The starting design was a helical minibinder of 71 residues, modelled against the strands and loops of a Stage V sporulation protein G-like protein from Fibrobacter.

Target sequence: MTNVQVFPFKEGANLGHMKGLATIVLNDQIQIRGLRVMDGENGMFVGYPIDTFYKGEDYRTVCLPITRQLREHIENCVLEKYQAAVA

Starting design: SNLSEERWNALANRFGEEEIAKVREAIEEVGLKELSADDLYLVLLAAHEGQGKKSDAKAFRAFVRSVLFGQ

This is the structural model for those sequences.
């Protein structure tokens, strides 16, 4: 069971491709904060939490699904909730 | 995260007063207390990127970390 909370930004905000933030709880056991709802050129997707103190040139992800099944599940849950919140 | 007005002013001085007002308005429905400092870091980076100012991105990230985390 996956619980999802989405925090959509107000329409018209110039925040690049980021449309909101999300928090999930997997199986009522693990909470993951800092998920990003993104609107890219090829459609919407979920960005995963980054290390805010990493000083390298690229971002470093600190938590991500490592199986396609889980990645697709999280993406479906988050984007469905986002679309319902902004309808 | 519940930033002090001093920290908001510091962001406004670097980022632009109008731009910070837009960021605060954009997250109004969420409520500032519901966003962590890590979340706000991501929002401020997104706002900066939306302005198309990629050439100073590293310096901007360092500044935002300093304001939000004292780093």
């Amino acid at each position: 069971m996956t619980n999802v909370q989405v925090f959509p930004f107000k329409e018209g905000a110039n925040l690049g491709h980021m449309k909101g933030l999300a928090t999930i709880v997997l199986n009522d056991q693990i909470q993951i904060r800092g998920l990003r709802v993104m609107d890219g050129e090829n459609g919407m997707f979920v960005g995963y939490p980054i290390d805010t103190f990493y000083k390298g040139e690229d971002y470093r992800t600190v938590c991500l699904p490592i199986t396609r099944q889980l990645r697709e599940h999280i993406e479906n849950c988050v984007l469905e909730k986002y679309q319902a919140a902004v309808a | 995260s519940n930033l002090s007005e001093e920290r908001w002013n510091a962001l406004a001085n670097r980022f632009g007063e109008e731009e910070i007002a837009k960021v605060r308005e954009a997250i109004e429905e969420v409520g500032l207390k519901e966003l962590s400092a890590d979340d706000l870091y991501l929002v401020l980076l997104a706002a900066h990127e939306g302005q198309g100012k990629k050439s100073d991105a590293k310096a901007f990230r360092a500044f935002v970390r300093s304001v939000l985390f004292g780093q």

Binder helix 3 ran through the middle of the interface, with L42 against target R36 and I50, V43 and A46 on the hydrophobic patch of target F9, L15 and M18, and D38 hydrogen-bonded to target T52. Helix 2 lay along target F7, F9 and K10, while helix 4 leaned on target F53. All structures and binding effects here were computed, so they are plausible estimates and not measurements. Each trial modified the working design, meaning the best design up to that point.

Trial 1 made V43->E + A46->Q + R65->K, and the predicted effect was to weaken binding greatly. The variant could not be placed reliably on the target. Binder V43 and A46 had both rested on target L15 and M18, so burying a charge and an amide there was a likely cost, although R65, on target F53, changed too.

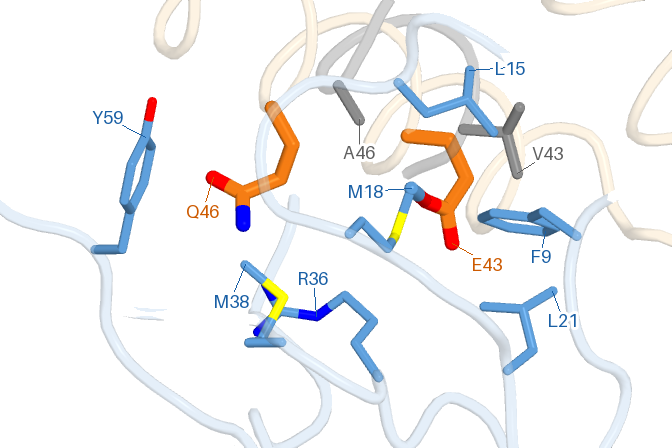
V43->E + A46->Q near target F9, L15 and M18, with old side chains in gray, new ones in orange and target residues in blue. In every panel, a dashed line is a polar contact in that particular model; only those that persist from model to model count as bonds in the text.

Trial 2, E28->T + V43->L + A46->L: predicted binding deteriorated against the working design. No dependable binding arrangement emerged. Binder E28 had only grazed target K10, which pointed suspicion at the two leucines. They were hydrophobic like the patch around target L15 and M18, but may have been too bulky or the wrong shape.

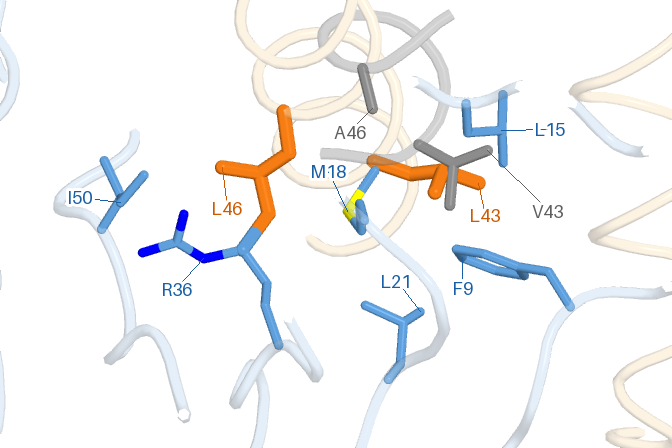
V43->L + A46->L among target F9, L15, M18 and L21.

Adding A26->P + D39->Q in trial 3 was expected to make binding no different. Proline has no backbone NH, and binder position 26 exchanged its backbone hydrogen bond with target K10 for packing against target N14 and L15. Binder Q39 stayed on target L21. Gains and losses apparently balanced, and the starting design was kept.

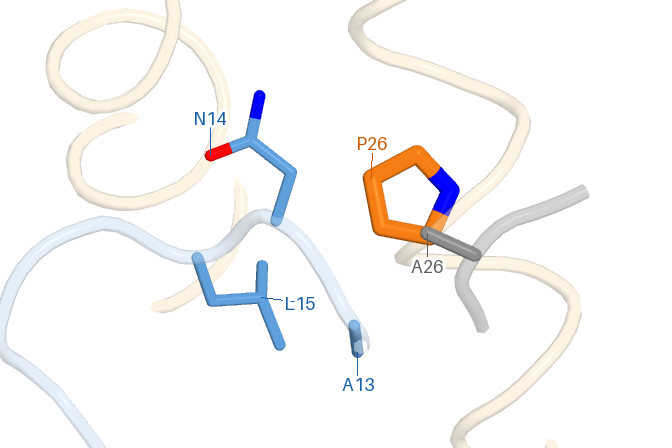
A26->P beside target A13, N14 and L15, with the old binder laid onto the new pose.

In trial 4, L42->F + A47->V + Q71->A seemed unfavorable to modelled binding. Binder L42 had fitted against target R36 and I50, A47 had brushed target N14 and L15, and Q71 had touched target F53. The larger side chains might have crowded helix 3, but the variant's position was too uncertain to tell.

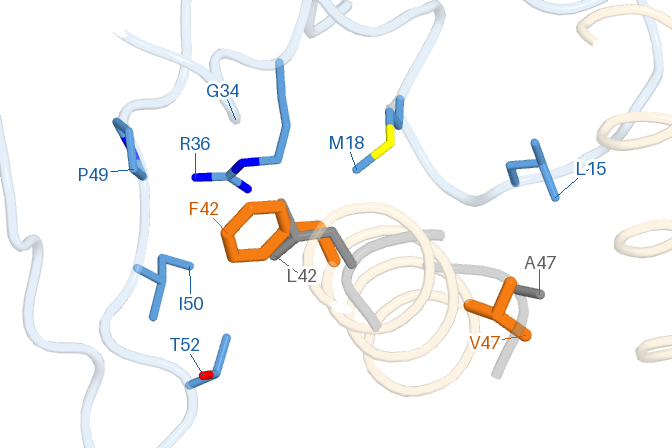
L42->F + A47->V with target L15, M18, R36 and I50.

With V30->W + D38->L + R65->Y in trial 5, the working design remained the better predicted binder. There was no trustworthy pose to inspect. Leucine could not reproduce the hydrogen bond from binder D38 to target T52, and tryptophan may have overfilled the space where binder V30 met target F7.

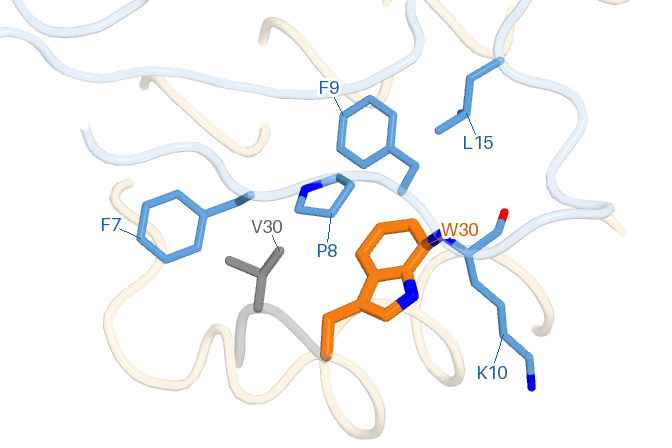
V30->W next to target F7, P8 and F9.

Trial 6 put I27->L + A47->Y + K58->W on the binder; computed affinity decreased. Binder I27 had packed against target F9, whereas A47 and K58 had scarcely reached the target. Large aromatic rings may not have fitted at those margins, but without a credible complex the cause stayed open.

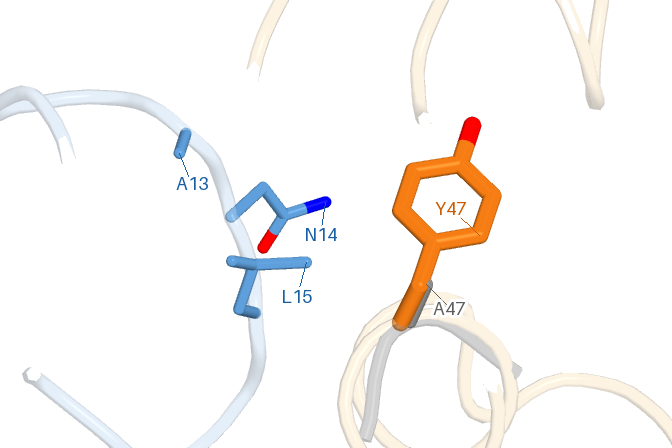
A47->Y alongside target A13, N14 and L15.

What A26->L + E29->A did in trial 7 was leave predicted binding about as it was. Binder L26 lost the backbone bond to target K10 but reached target L15, and position 29 remained peripheral. Helix 2 also gave up contacts with target F7 and F9, perhaps cancelling the new packing. Neither substitution was kept.

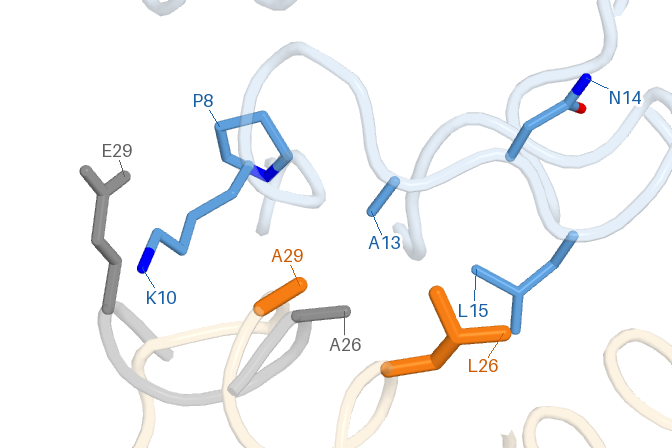
A26->L + E29->A near target P8, K10, A13 and L15.

Trial 8, D38->E + Y41->F + G50->E: modelled binding held steady, and the working design did not change. Binder E38 lost the hydrogen bond to target T52, but F41 still packed there and R65 gained a bond to that residue's backbone, possibly compensating. Binder E50 lay against target N14 where glycine had made a backbone hydrogen bond.

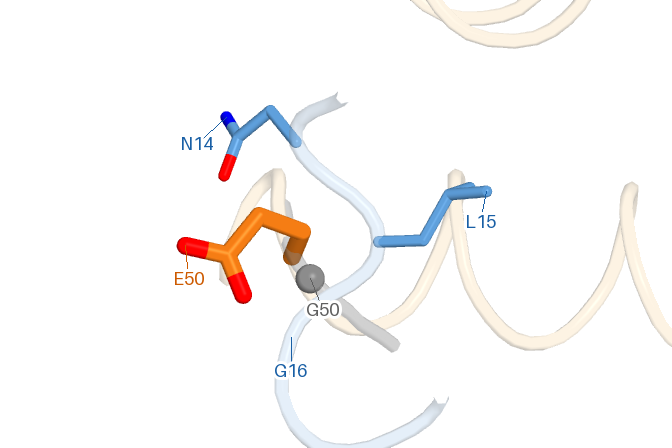
G50->E by target N14, L15 and G16.

Adding A57->L + K58->A + R61->K in trial 9 was predicted to tighten binding. These helix 4 positions had hardly engaged the target before. Now binder L57 packed against target E57 and Y59, and both L57 and A58 made backbone hydrogen bonds to that glutamate. Binder K61 lay on target Y59 and bonded to the backbone of target Y54, G56 and D58, as suits an ammonium group among loop carbonyls. Holding this loop probably explained the gain, and all three substitutions were carried forward.

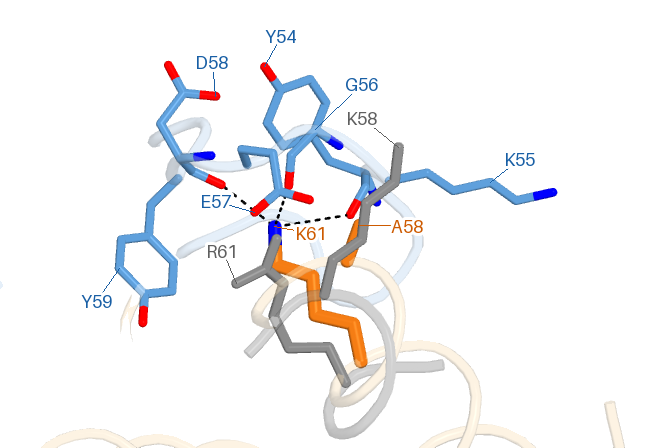
R61->K + K58->A at the target loop from Y54 to Y59.

In trial 10, A46->V + G50->T appeared strongly unfavorable to computed binding. Binder V46 kept target M18 but lost target L15, while T50 touched target G16 in place of the backbone bond to target N14. Some helix 4 contacts went too, suggesting that the two beta-branched side chains disturbed how the binder sat.

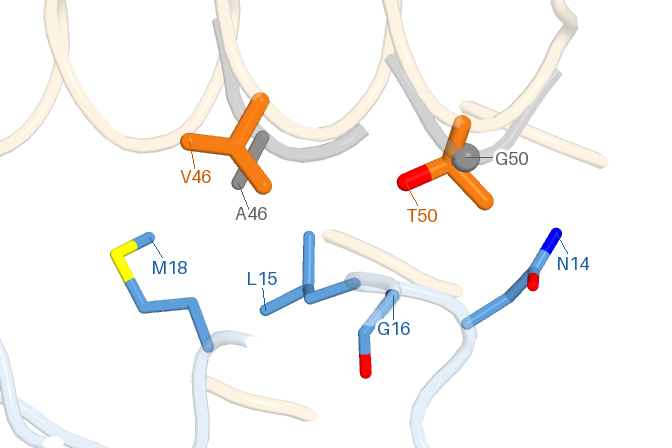
A46->V + G50->T facing target N14, L15, G16 and M18.

With V30->I + G50->A in trial 11, the working design was outperformed in the prediction. Binder I30 kept target F7 though not F9, and A50 traded the bond to target N14 for packing on target L15. Elsewhere, binder A26 settled against target F9 and L15, and binder E28 formed a salt bridge with target K10. Small nonpolar additions seemed to improve the fit, and both were adopted.

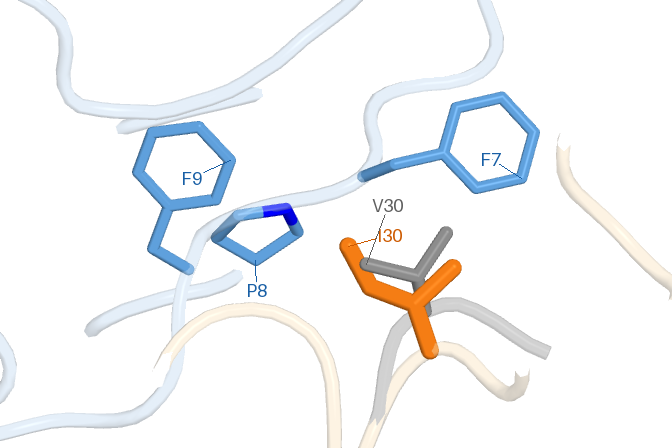
V30->I with target F7, P8 and F9.

Trial 12 introduced Y41->T + L57->R; predicted affinity fell. Binder T41 still touched target T52, and R57 packed against target E57 and Y59 while bonding to the glutamate's backbone. These local contacts did not explain the drop, although binder I27 and D38 lost their packing on target F9 and T52, respectively.

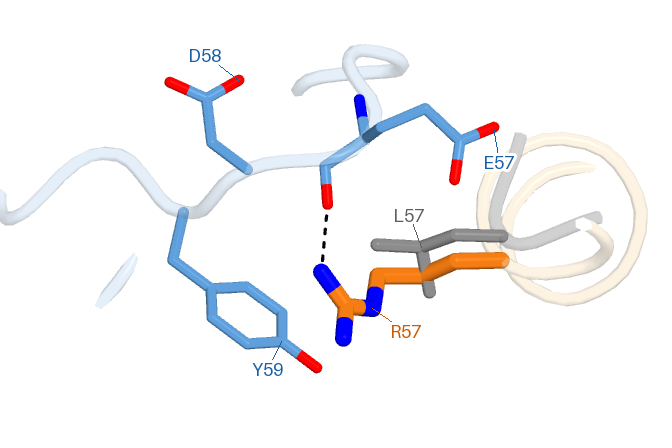
L57->R beside target E57, D58 and Y59.

In trial 13, the modelled effect of A26->V + D38->E was to weaken binding sharply. Binder V26 added a contact with target A13 but lost the backbone bond to target K10, and E38 nearly let go of target T52. D38->E had been tolerated in trial 8, so the valine or the different background may have made the difference.

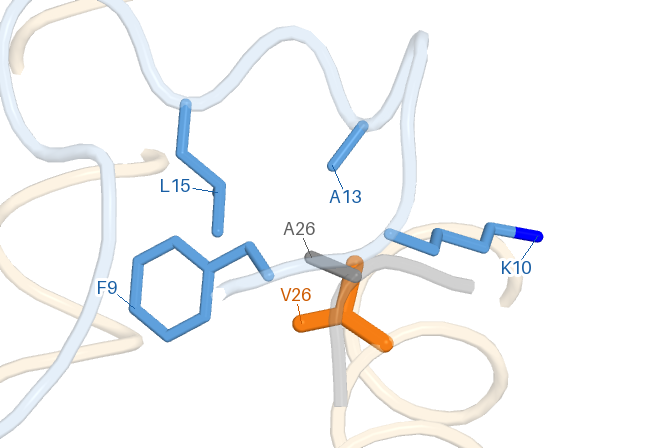
A26->V among target F9, K10, A13 and L15.

Trial 14, E29->Q + D56->G + R65->K: computed binding declined. Binder Q29 drew away from target K10, and K65 swapped packing on target F53 for a bond to the backbone of target T52, while binder D38 lost its hold on that threonine. Removing binder D56 should have eased repulsion from target E57, but any benefit was apparently outweighed.

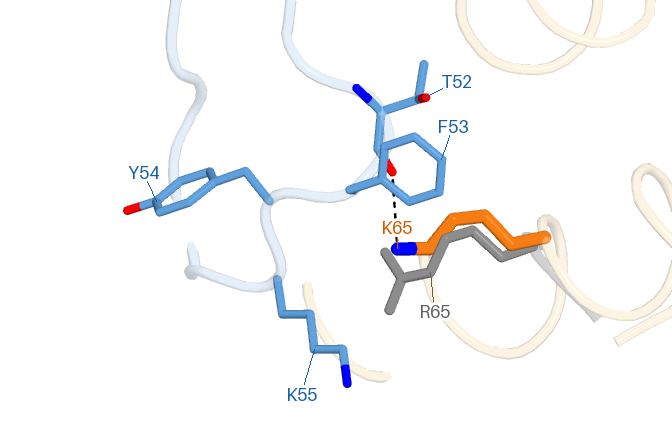
R65->K near target T52, F53 and Y54.

Adding A26->L + E29->R + L57->G in trial 15 was expected to make binding much weaker. Target K10 lost its backbone bond with binder position 26, its contact with position 29 and its salt bridge with E28. Arginine plausibly made a poor neighbor for that lysine, and binder G57 had no side chain to lay against target E57.

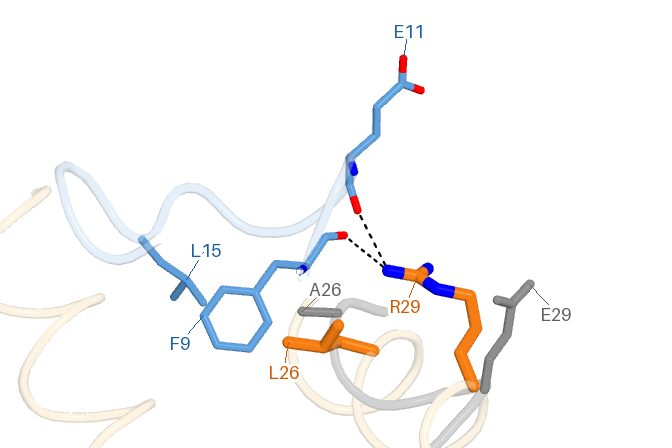
A26->L + E29->R with target F9, E11 and L15, the old binder superimposed on the new pose.

In trial 16, D38->R + V43->W + K61->Y looked highly unfavorable to predicted binding. No convincing docked structure was found. Binder D38 had bonded to target T52, V43 had sat on target F9, and K61 had gripped the backbone around target G56, so bulkier residues may have upset several anchors at once.

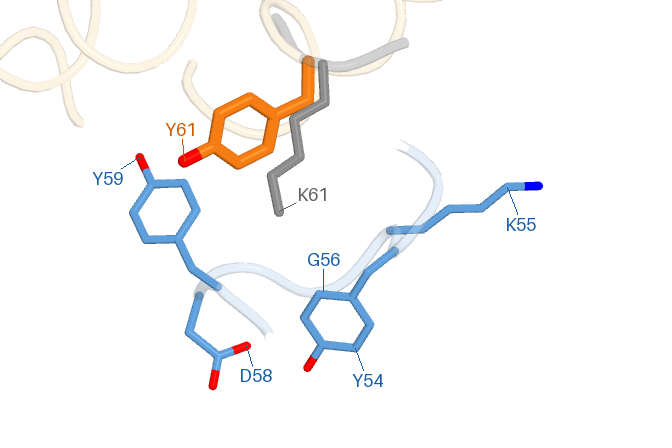
K61->Y by target Y54, G56, D58 and Y59, with the variant laid onto the earlier design's pose.

With E34->G + L57->A + L68->V in trial 17, the working design stayed by far the better binder in the calculation. Binder A57 no longer reached target E57, and A26 came off target F9 and L15. Losing the leucine at 57 was a likely contributor. Binder E34 and L68 had little or no target contact, but could have supported the binder's own fold.

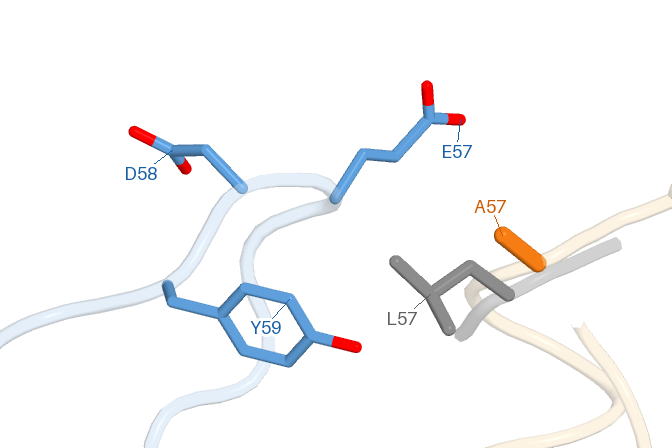
L57->A opposite target E57, D58 and Y59.

Trial 18 placed K22->E + L42->T + V43->I on the binder; modelled affinity increased. Binder E22 hydrogen-bonded to the backbone of target N14, which the lysine had only skimmed. Binder T42 kept target R36 and gained M18 while leaving target L21, G34 and I50, and binder I43 covered target L21 as well as F9. Shrinking one side chain may have made room for its neighbor. All three entered the working design.

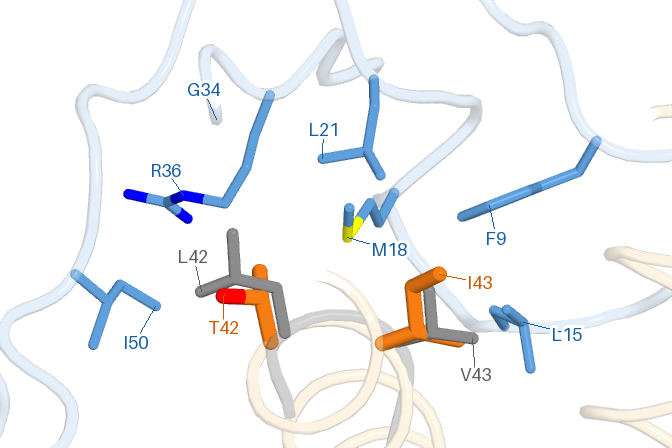
L42->T + V43->I against target F9, M18, L21 and R36.

What A26->V + E29->N + E34->N did in trial 19 was weaken predicted binding. Binder V26 and N29 both touched target K10, and N34 gained packing on target F7. However, target K10 lost its backbone bond to position 26 and its salt bridge with binder E28, which the extra packing apparently could not repay.

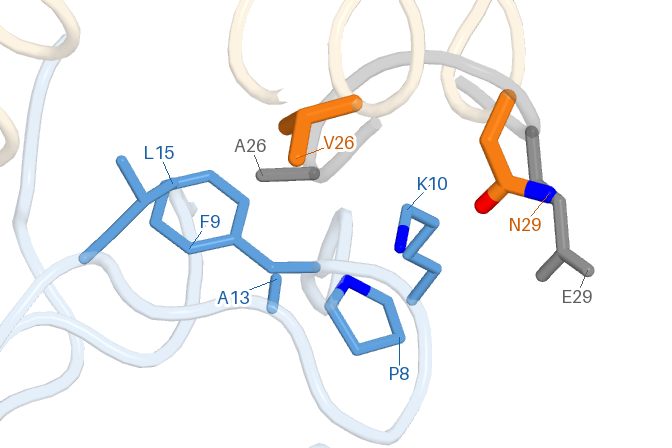
A26->V + E29->N around target F9, K10 and L15.

The best design overall came from trial 18 and was predicted to bind far better than the start. It carried K22->E + V30->I + L42->T + V43->I + G50->A + A57->L + K58->A + R61->K.

Final design: SNLSEERWNALANRFGEEEIAEVREAIEEIGLKELSADDLYTILLAAHEAQGKKSDLAAFKAFVRSVLFGQ

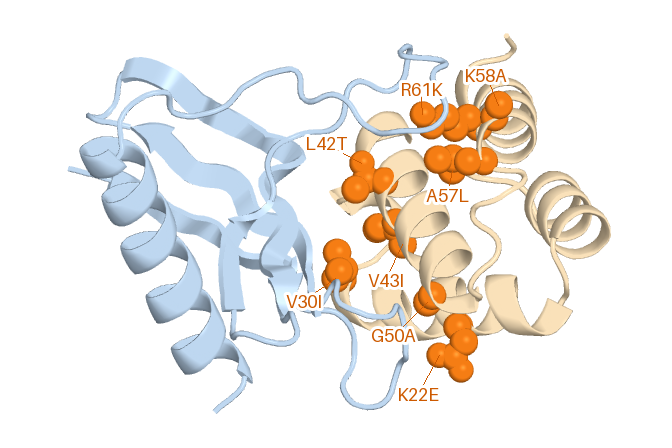
The final complex, with the target in pale blue, the binder in pale orange and side chains that differ from the start as orange spheres.

Because substitutions always came in groups, the preferences of single positions remained inferences. Over the target's hydrophobic patch of F7, F9, L15, M18 and L21, the predictions favored a close fit from modest side chains: isoleucine at binder positions 30 and 43, threonine at 42, and alanine at 26, 46 and 50. Of the residues tried at 26, only alanine made the backbone bond to target K10, although replacements were tolerated early on.

Around that patch, the predictions favored acidic binder residues, with E22 at target N14, E28 and E29 at target K10, D38 at target T52 and D39 at target R33. The target loop from T52 to Y59 was best served by helix 4, with leucine at 57 for packing, alanine at 58 bonding through its backbone, and K61 and R65 donating hydrogen bonds to the target backbone. The changes to avoid, as computed, were large aromatics at binder positions 30, 42, 43 and 47, a charge at 43, anything larger than alanine at 46, a shortened side chain at 57, and extra packing bought at the cost of both polar bonds to target K10.